The target was a CdiI immunity protein domain-containing protein from Pseudomonas, possibly a single domain of it.

Target sequence: MKRNPEYFVLRGLLFLFDIENTRDDEREKTIVSKNVNDKEELTELFEVLMRPEFLSYTEPERQWCIDTLKYYLEVGDDFDAVFKKITTYFDEDVADQRQFMQVLLECLVKYQLEVSKD

The starting design was a 92-residue minibinder: MSKEKVEKLAKEVEESVEELEELIKKLSPEEFIEVIEDAGVSLSPILKVEQLLQGKEVPLTEEELEDLIIALEQLKDEAREKIKVVEKKESQ

Predicted starting complex, target first:
């Protein structure tokens, strides 16, 4: 499969927060405990739940996630195609979908840099 | 740990990958991307399915095998739906 920017990459990343992902009651409790519209709380949520999953990917796979986020942010995408396909445990709706994805990009770039220095 | 259960799950995954491979042959690369987008599966199983379709040996835990079975069924269902749409267009 050719690794172009695709919406399924972003949707797949956000599946961690999807109500169809029912494996772990503690995950649900963590998700509902954070205000996803507060940048610091969203960053903490990604650190707890997204970071371990992202670091389990290979380096090219991690770069694909980062490149996909960069692409859609640069072209001005509103991410409706992604958010309309998921139903999350979030206590509040994501008020600014582009800001949510910008925070995600910043986090993934940080995690990638941290694993490279180890 | 039950080796018997893990071996059964691994065989089931292998069979599902073979089935998906046959369905994919009826689709363009772009149509398969649409299948993935419509199937609603998490990224980790998609990455593992890609490796399996390339014939790579992928070490998998019992939990990962169970996740793959679910993801593969969703992918096959979406592929079958996409094939119906493509075949209907070709018959018109």
């Amino acid at each position: 499969m050719k690794r172009n920017p695709e919406y399924f990459v972003l949707r797949g990343l956000l599946f961690l927060f999807d109500i169809e992902n029912t494996r772990d009651d503690e995950r649900e409790k963590t998700i509902v405990s954070k205000n996803v519209n507060d940048k610091e709380e969203l960053t903490e949520l990604f650190e707890v739940l997204m970071r371990p999953e992202f670091l389990s990917y290979t380096e090219p796979e991690r770069q694909w996630c980062i490149d996909t986020l960069k692409y859609y942010l640069e072209v001005g995408d509103d991410f409706d195609a992604v958010f309309k396909k998921i139903t999350t445990y979030f206590d509040e709706d994501v008020a600014d979908q582009r800001q949510f994805m910008q925070v995600l990009l910043e986090c993934l770039v940080k995690y990638q840099l941290e694993v490279s220095k180890d | 740990m039950s080796k018997e259960k893990v071996e059964k799950l691994a065989k089931e995954v292998e069979e599902s990958v073979e089935e998906l491979e046959e369905l994919i042959k009826k689709l363009s690369p772009e149509e398969f991307i649409e299948v993935i987008e419509d199937a609603g599966v998490s990224l980790s199983p998609i990455l593992k399915v890609e490796q399996l379709l390339q014939g790579k040996e992928v070490p998998l835990t019992e939990e990962e095998l169970e996740d793959l079975i679910i993801a593969l069924e969703q992918l096959k269902d979406e592929a079958r739906e996409k094939i119906k749409v493509v075949e209907k267009k070709e018959s018109q």

The site combined a largely nonpolar surface, including target Phe8, Val9, Gly12, Leu13, Tyr57 and Trp64, with charged residues such as Arg3, Arg11, Arg23 and Glu61. The binder met it mainly through helices 2 and 3. Nothing here was measured; every structure and outcome was computed. All replacements were in the binder, each mutant being built on the running best.

## Mutant 1

The p.Ile33Pro + p.Leu43Arg + p.Glu63Arg variant was predicted to associate less readily than the starting design. No reliable complex emerged. Ile33 had covered target Met1, Glu6 and Phe8, and Leu43 had lain against target Val9, Gly12, Leu13 and Tyr57, while Glu63 was peripheral. A helix-breaking proline or a buried charge could each have been responsible.

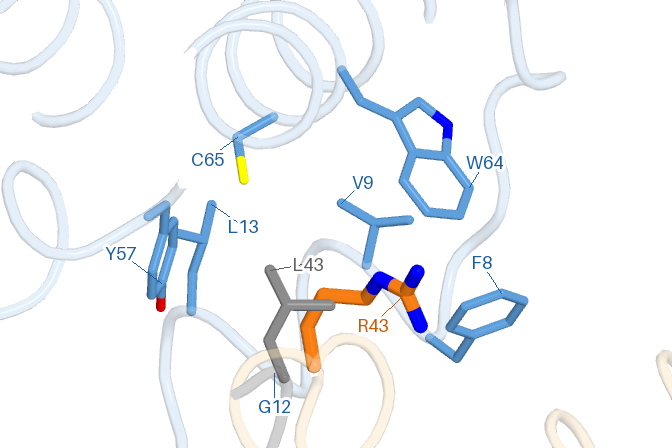
The p.Leu43Arg replacement near target Val9, Gly12 and Leu13, with the old side chain gray, the new one orange and target residues blue. The close-ups each come from a single predicted structure, whose polar contacts are dashed; the text goes by what most predictions agree on, which may be fewer bonds.

## Mutant 2

When p.Val41Thr + p.Leu47Asn + p.Glu50His was introduced, the modelled complex was weaker, its arrangement uncertain. Loop residue Val41 had only grazed the target. In helix 3, however, Leu47 had packed against target Tyr57, Glu61 and Trp64, and Glu50 had formed a salt bridge with target Arg3. Asparagine and histidine were probably poor substitutes in those roles.

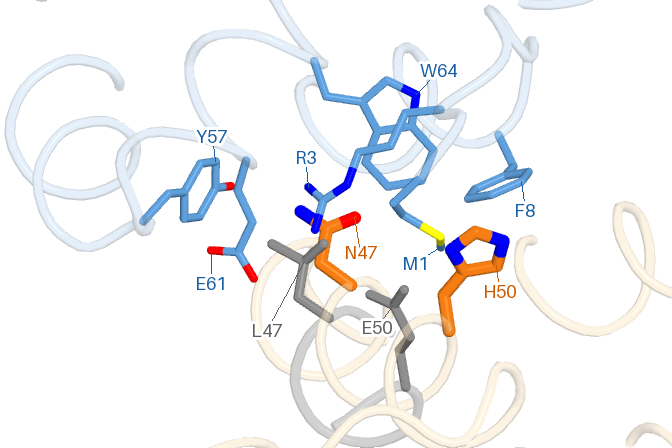
The p.Leu47Asn + p.Glu50His replacements beside target Arg3, Tyr57 and Trp64.

## Mutant 3

Under p.Asp38Glu + p.Gln51Ser + p.Ile69Glu, predicted affinity hardly moved. Position 38 lost its salt bridge to target Lys85, position 51 lost its hydrogen bond to target Glu61, and position 69 stayed off the interface. A new bridge from binder Glu37 to target Arg11 may have compensated. The mutant was not kept.

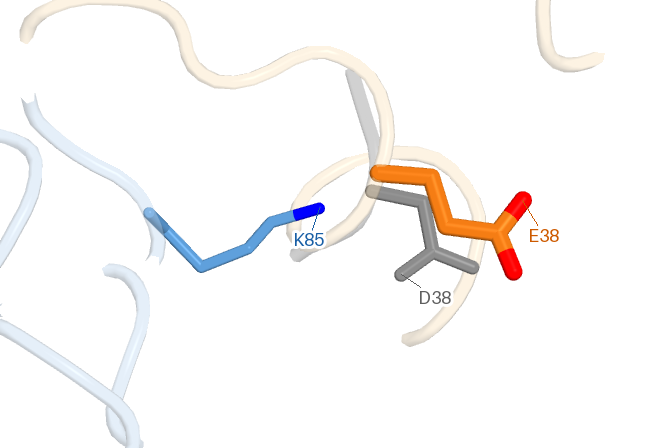
The p.Asp38Glu replacement beside target Lys85.

## Mutant 4

With p.Glu37Asn + p.Gly40Trp + p.Ile46Tyr in place, predicted binding fell. Glu37 and Ile46 had both rested on target Phe8, and loop residue Gly40 had skimmed target Arg11 and Phe15. The bulky aromatics may have crowded this surface, though no dependable pose was available to show it.

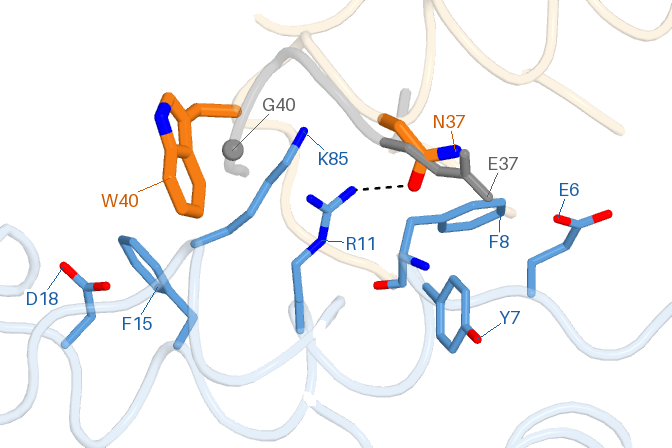
The p.Glu37Asn + p.Gly40Trp replacements near target Phe8, Arg11 and Phe15.

## Mutant 5

The p.Glu37Gln + p.Ser44Ala + p.Glu50Ala variant was expected to associate less readily than the running best, and could not be placed reliably. Glutamine removed a like charge near target Glu6, and Ser44 had made only glancing contact. Losing Glu50's bridge to target Arg3 was therefore a plausible, though unisolated, cause.

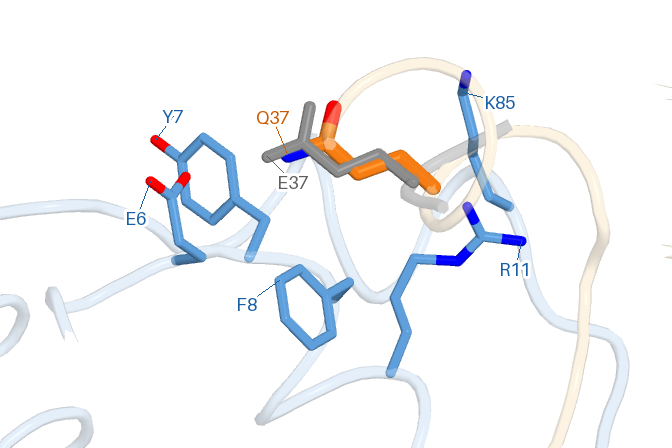
The p.Glu37Gln replacement near target Glu6, Phe8 and Arg11.

## Mutant 6

When p.Ser44Leu was introduced, the predicted complex was about as tight as before. Serine had brushed target Glu53 and Tyr57, whereas leucine packed against Tyr57. The extra nonpolar contact brought no evident benefit, and serine stayed.

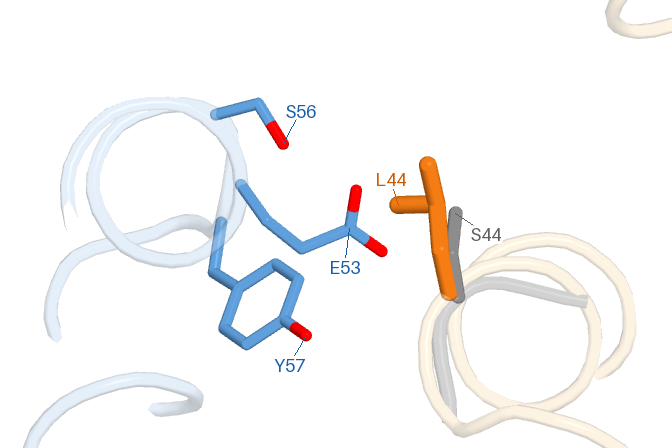
The p.Ser44Leu replacement beside target Glu53 and Tyr57.

## Mutant 7

Under p.Asp38Asn + p.Ser42Thr + p.Leu47Lys, computed affinity moved downward, leaving no clear pose. The replacements neutralized the partner of target Lys85, added a branch where Ser42 had met target Phe15, and put a charge where Leu47 had met target Tyr57 and Trp64. Any could have contributed.

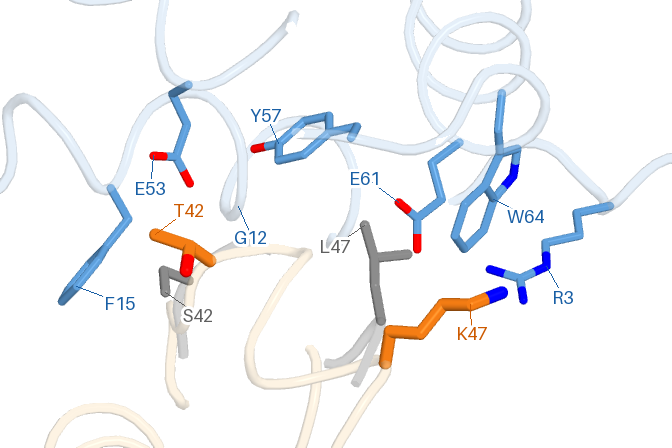
The p.Leu47Lys + p.Ser42Thr replacements near target Phe15, Tyr57 and Trp64.

## Mutant 8

With p.Asp38Asn + p.Leu43Ser + p.Glu50Gln in place, modelled binding fell and the docking became uncertain. The acids facing target Lys85 and Arg3 were gone, and serine was probably too small and polar to fill Leu43's place against target Val9 and Leu13.

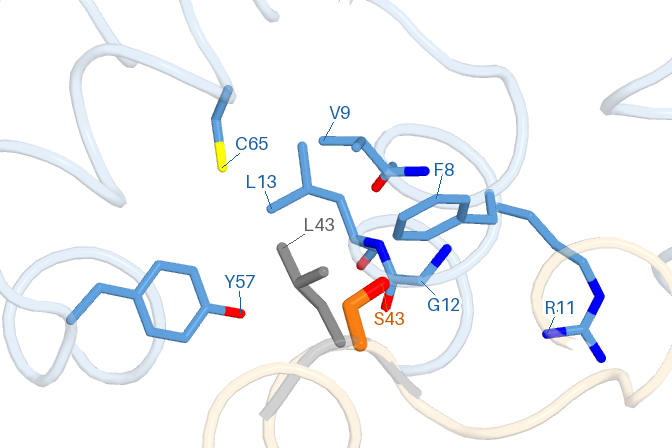
The p.Leu43Ser replacement, laid onto the earlier design's pose, near target Val9, Gly12 and Leu13.

## Mutant 9

The p.Gln54Lys variant was predicted to associate less readily than the running best, with no trustworthy pose. Gln54, in helix 3, had merely grazed target Met1, so the contacts did not explain the loss.

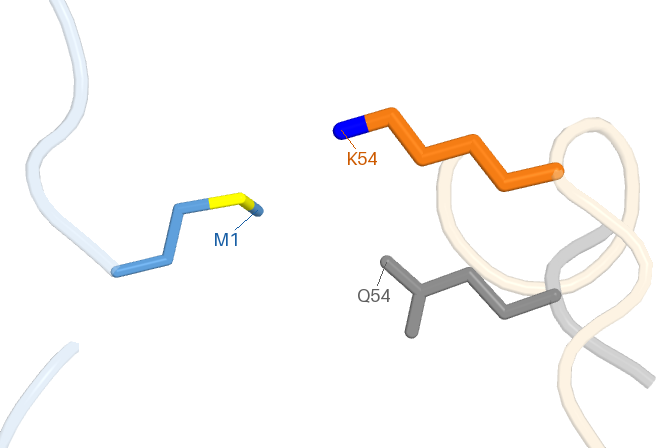
The p.Gln54Lys replacement beside target Met1.

## Mutant 10

When p.Leu47Arg was introduced, the computed complex was weaker and lacked a settled arrangement. Although target Glu61 offered an opposite charge, the neighbouring target rings of Tyr57 and Trp64 apparently preferred a nonpolar partner.

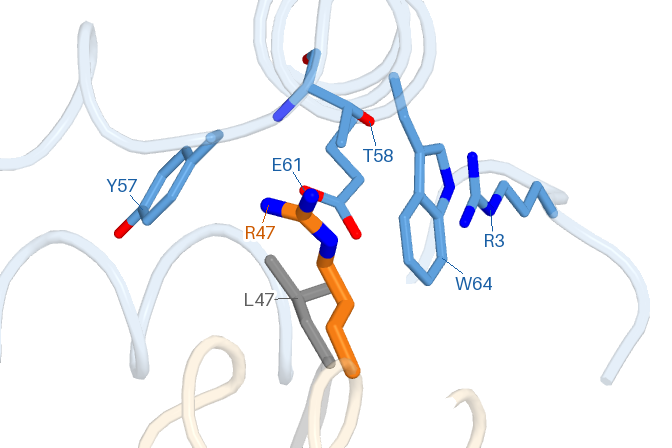
The p.Leu47Arg replacement, laid onto the earlier design's pose, near target Tyr57, Glu61 and Trp64.

## Mutant 11

Under p.Asp38Pro + p.Leu47Phe + p.Glu50Asp, predicted affinity moved downward, and no reliable pose remained. Proline removed the bridge to target Lys85 and could have distorted helix 2, phenylalanine added bulk against target Trp64, and aspartate shortened the reach toward target Arg3. Their effects could not be separated.

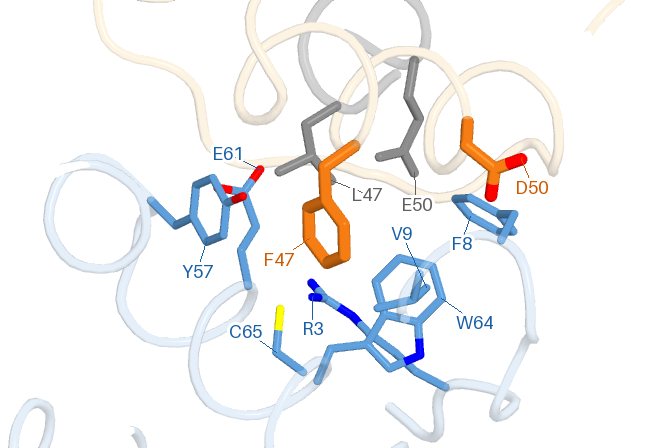
The p.Leu47Phe + p.Glu50Asp replacements near target Arg3, Tyr57 and Trp64.

## Mutant 12

With p.Ser42Gly + p.Gln51Lys + p.Glu63Gln in place, predicted binding rose sharply, and this mutant became the running best. Lys51 turned a hydrogen bond with target Glu61 into a salt bridge. Gly42 eased off target Phe15, while position 63 still only brushed target Arg23. Binder Ser44 gained hydrogen bonds to target Glu53 and Tyr57, although Asp38's bridge to target Lys85 and some packing on target Met1 disappeared. Better charge pairing and a more flexible loop may both have helped.

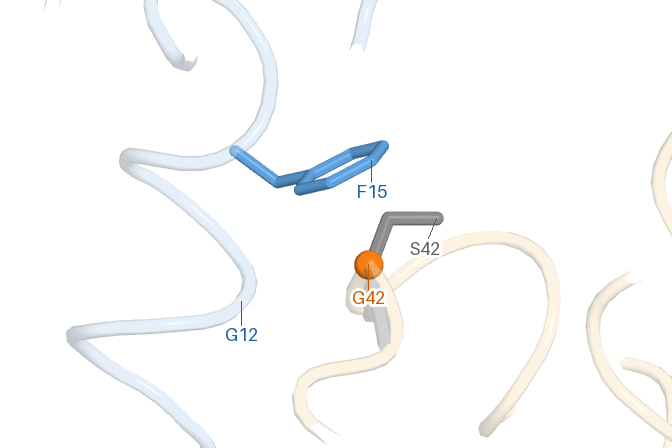
The p.Ser42Gly replacement beside target Gly12 and Phe15.

## Mutant 13

The p.Leu47Ala variant was predicted to associate far less readily than the running best, and had no dependable pose. A methyl group presumably could not span target Tyr57, Glu61 and Trp64 as leucine had, suggesting that this position needed bulk as well as nonpolar character.

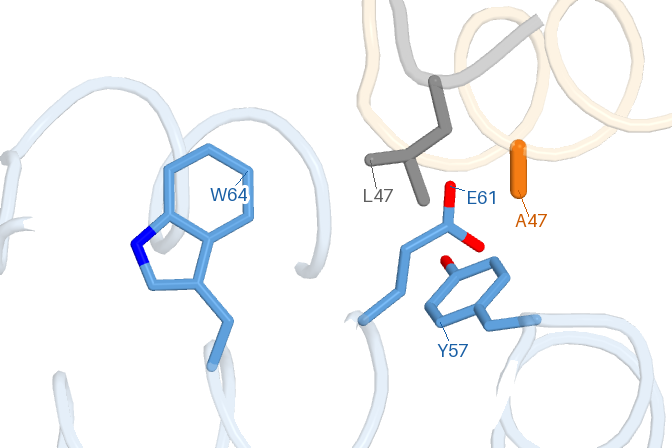
The p.Leu47Ala replacement facing target Tyr57, Glu61 and Trp64.

## Mutant 14

When p.Glu50Lys was introduced, the modelled complex was much weaker. Glu50 had bridged to target Arg3 despite lying near the like charge of target Glu61; lysine held no lasting contact. Binder Ile33 also left target Glu6, while Asp38 regained target Lys85. Pairing with Arg3 apparently mattered more than relieving the repulsion.

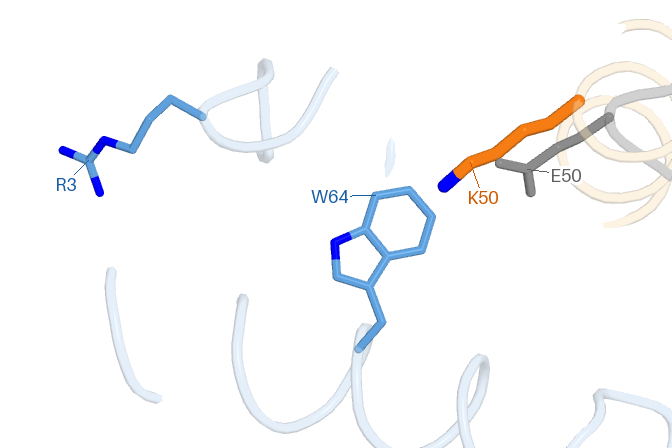
The p.Glu50Lys replacement near target Arg3 and Trp64.

## Mutant 15

Under p.Leu43Met, predicted affinity moved upward, giving a new running best. Methionine kept the backbone hydrogen bond to target Gly12 and the packing on Val9, Gly12 and Tyr57, while trading target Leu13 for Trp64 and Cys65. Its longer, flexible chain probably fitted the hollow better. Binder Ile36 and Glu50 returned to target Met1, though Ser44 lost its hydrogen bond to target Tyr57.

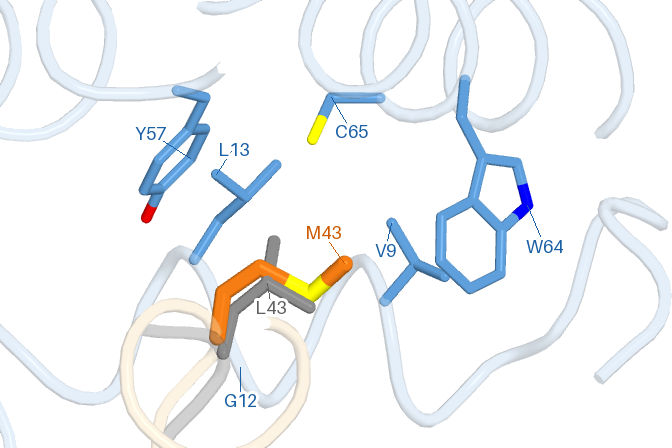
The p.Leu43Met replacement among target Val9, Gly12, Trp64 and Cys65.

## Mutant 16

With p.Gly40Val + p.Leu47Lys + p.Glu50Gln in place, computed binding fell steeply, without a clear pose. Valine added bulk near target Arg11 and Phe15, lysine put charge against target Tyr57 and Trp64, and glutamine neutralized the partner of target Arg3. The latter two echoed earlier losses at those positions.

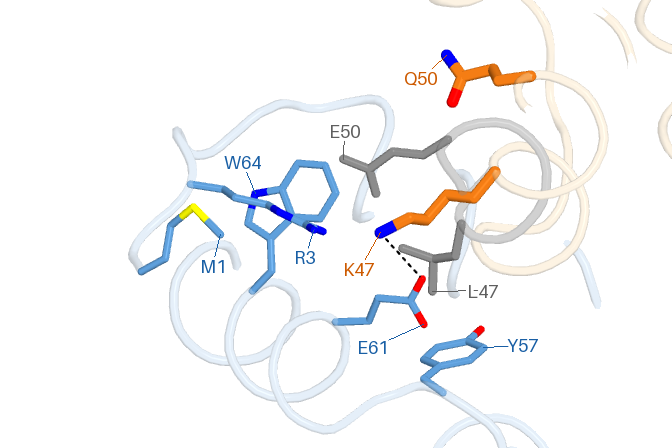
The p.Leu47Lys + p.Glu50Gln replacements near target Arg3, Tyr57 and Trp64.

## Mutant 17

The p.Glu37Asp + p.Leu47Phe + p.Ile70Lys variant was predicted to associate more readily than the running best, and succeeded it. Asp37 stayed on target Phe8, exchanging Glu37's hydrogen bonds and Tyr7 contact for a salt bridge to target Arg11. Phe47 kept leucine's partners and reached target Cys65, while Lys70 grazed target Glu20. Binder Met43 shifted from target Tyr57 toward Phe8 and Leu13. No replacement could be credited alone, but phenylalanine's different fate in mutant 11 suggested that its context mattered.

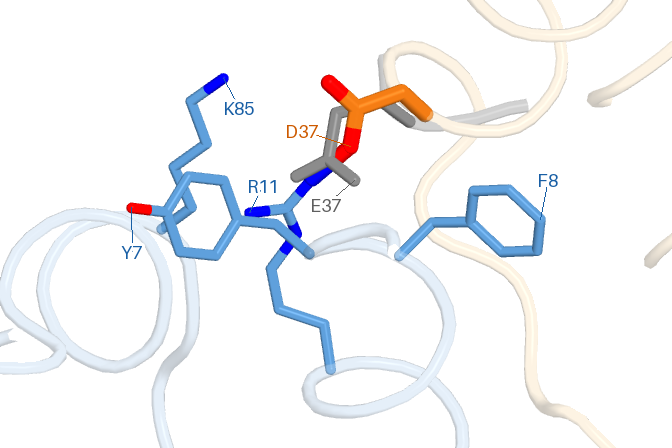
The p.Glu37Asp replacement beside target Phe8 and Arg11.

## Mutant 18

When p.Ile24Val was introduced, the predicted complex was essentially no different. Neither side chain at this helix 1 position made steady contact with the target, and isoleucine was retained.

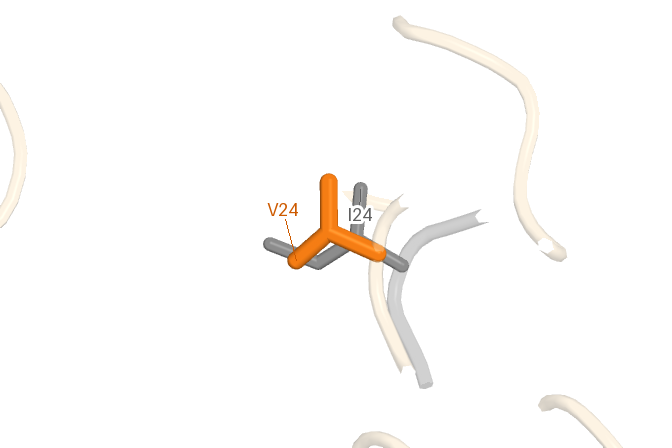
The p.Ile24Val replacement, with no target residue close enough to draw.

## Mutant 19

Under p.Ile33Asp + p.Lys51Glu + p.Lys70Arg, expected affinity moved far downward. Asp33 kept target Phe8 but left Met1 and set an acid near target Glu6. Glu51 replaced the bridge to target Glu61 with a like-charge pairing, and Arg70 made no steady contact. Binder Ser44 lost its hydrogen bonds and Phe47 left target Cys65, although Asp38 recovered target Lys85. Repulsion was the likely explanation.

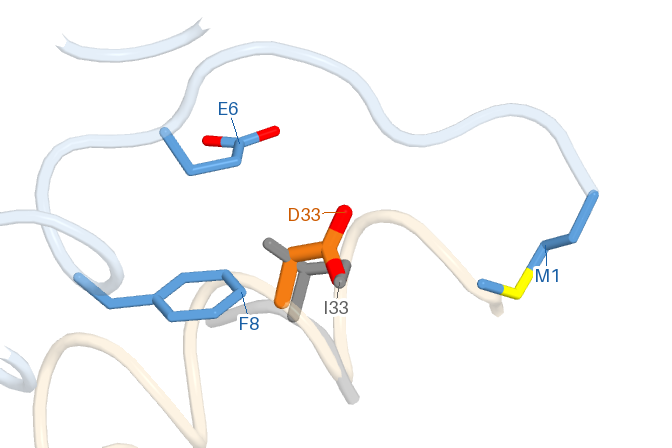
The p.Ile33Asp replacement beside target Met1, Glu6 and Phe8.

## The design and its target

The best design was mutant 17, which carried p.Glu37Asp + p.Ser42Gly + p.Leu43Met + p.Leu47Phe + p.Gln51Lys + p.Glu63Gln + p.Ile70Lys. It was predicted to bind far better than the start, with a confidently modelled interface.

Final sequence: MSKEKVEKLAKEVEESVEELEELIKKLSPEEFIEVIDDAGVGMSPIFKVEKLLQGKEVPLTEQELEDLIKALEQLKDEAREKIKVVEKKESQ

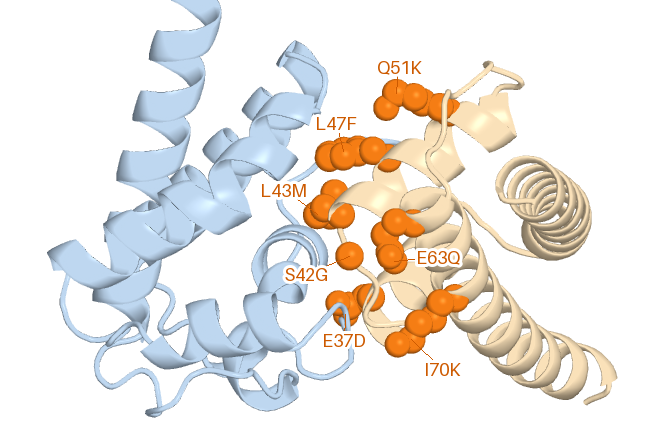
The whole final complex, with the target pale blue, the binder pale orange and side chains differing from the start as orange spheres.

The predictions favored large nonpolar side chains at the centre: binder Met43 against target Phe8, Val9, Gly12, Leu13 and Trp64, and leucine or phenylalanine at 47 against target Tyr57 and Trp64. Binder Ile33, Ile36 and Ile46 completed the cover of target Phe8.

Around that core they favored complementary charges, with binder Glu50 facing target Arg3, Lys51 facing Glu61 and Asp37 facing Arg11, though the latter two were never tested alone. Binder Asp67 paired with target Arg23, and Ser44 hydrogen-bonded to target Glu53 and Tyr57. The bridge to target Lys85 appeared dispensable.

They disfavored shrinking or charging position 47, reversing the charge at 50 and, for unexplained reasons, lysine at 54. Evidence from combined replacements also argued against polar residues at 43, acids at 33 and 51, bulk at 40 and proline in helix 2.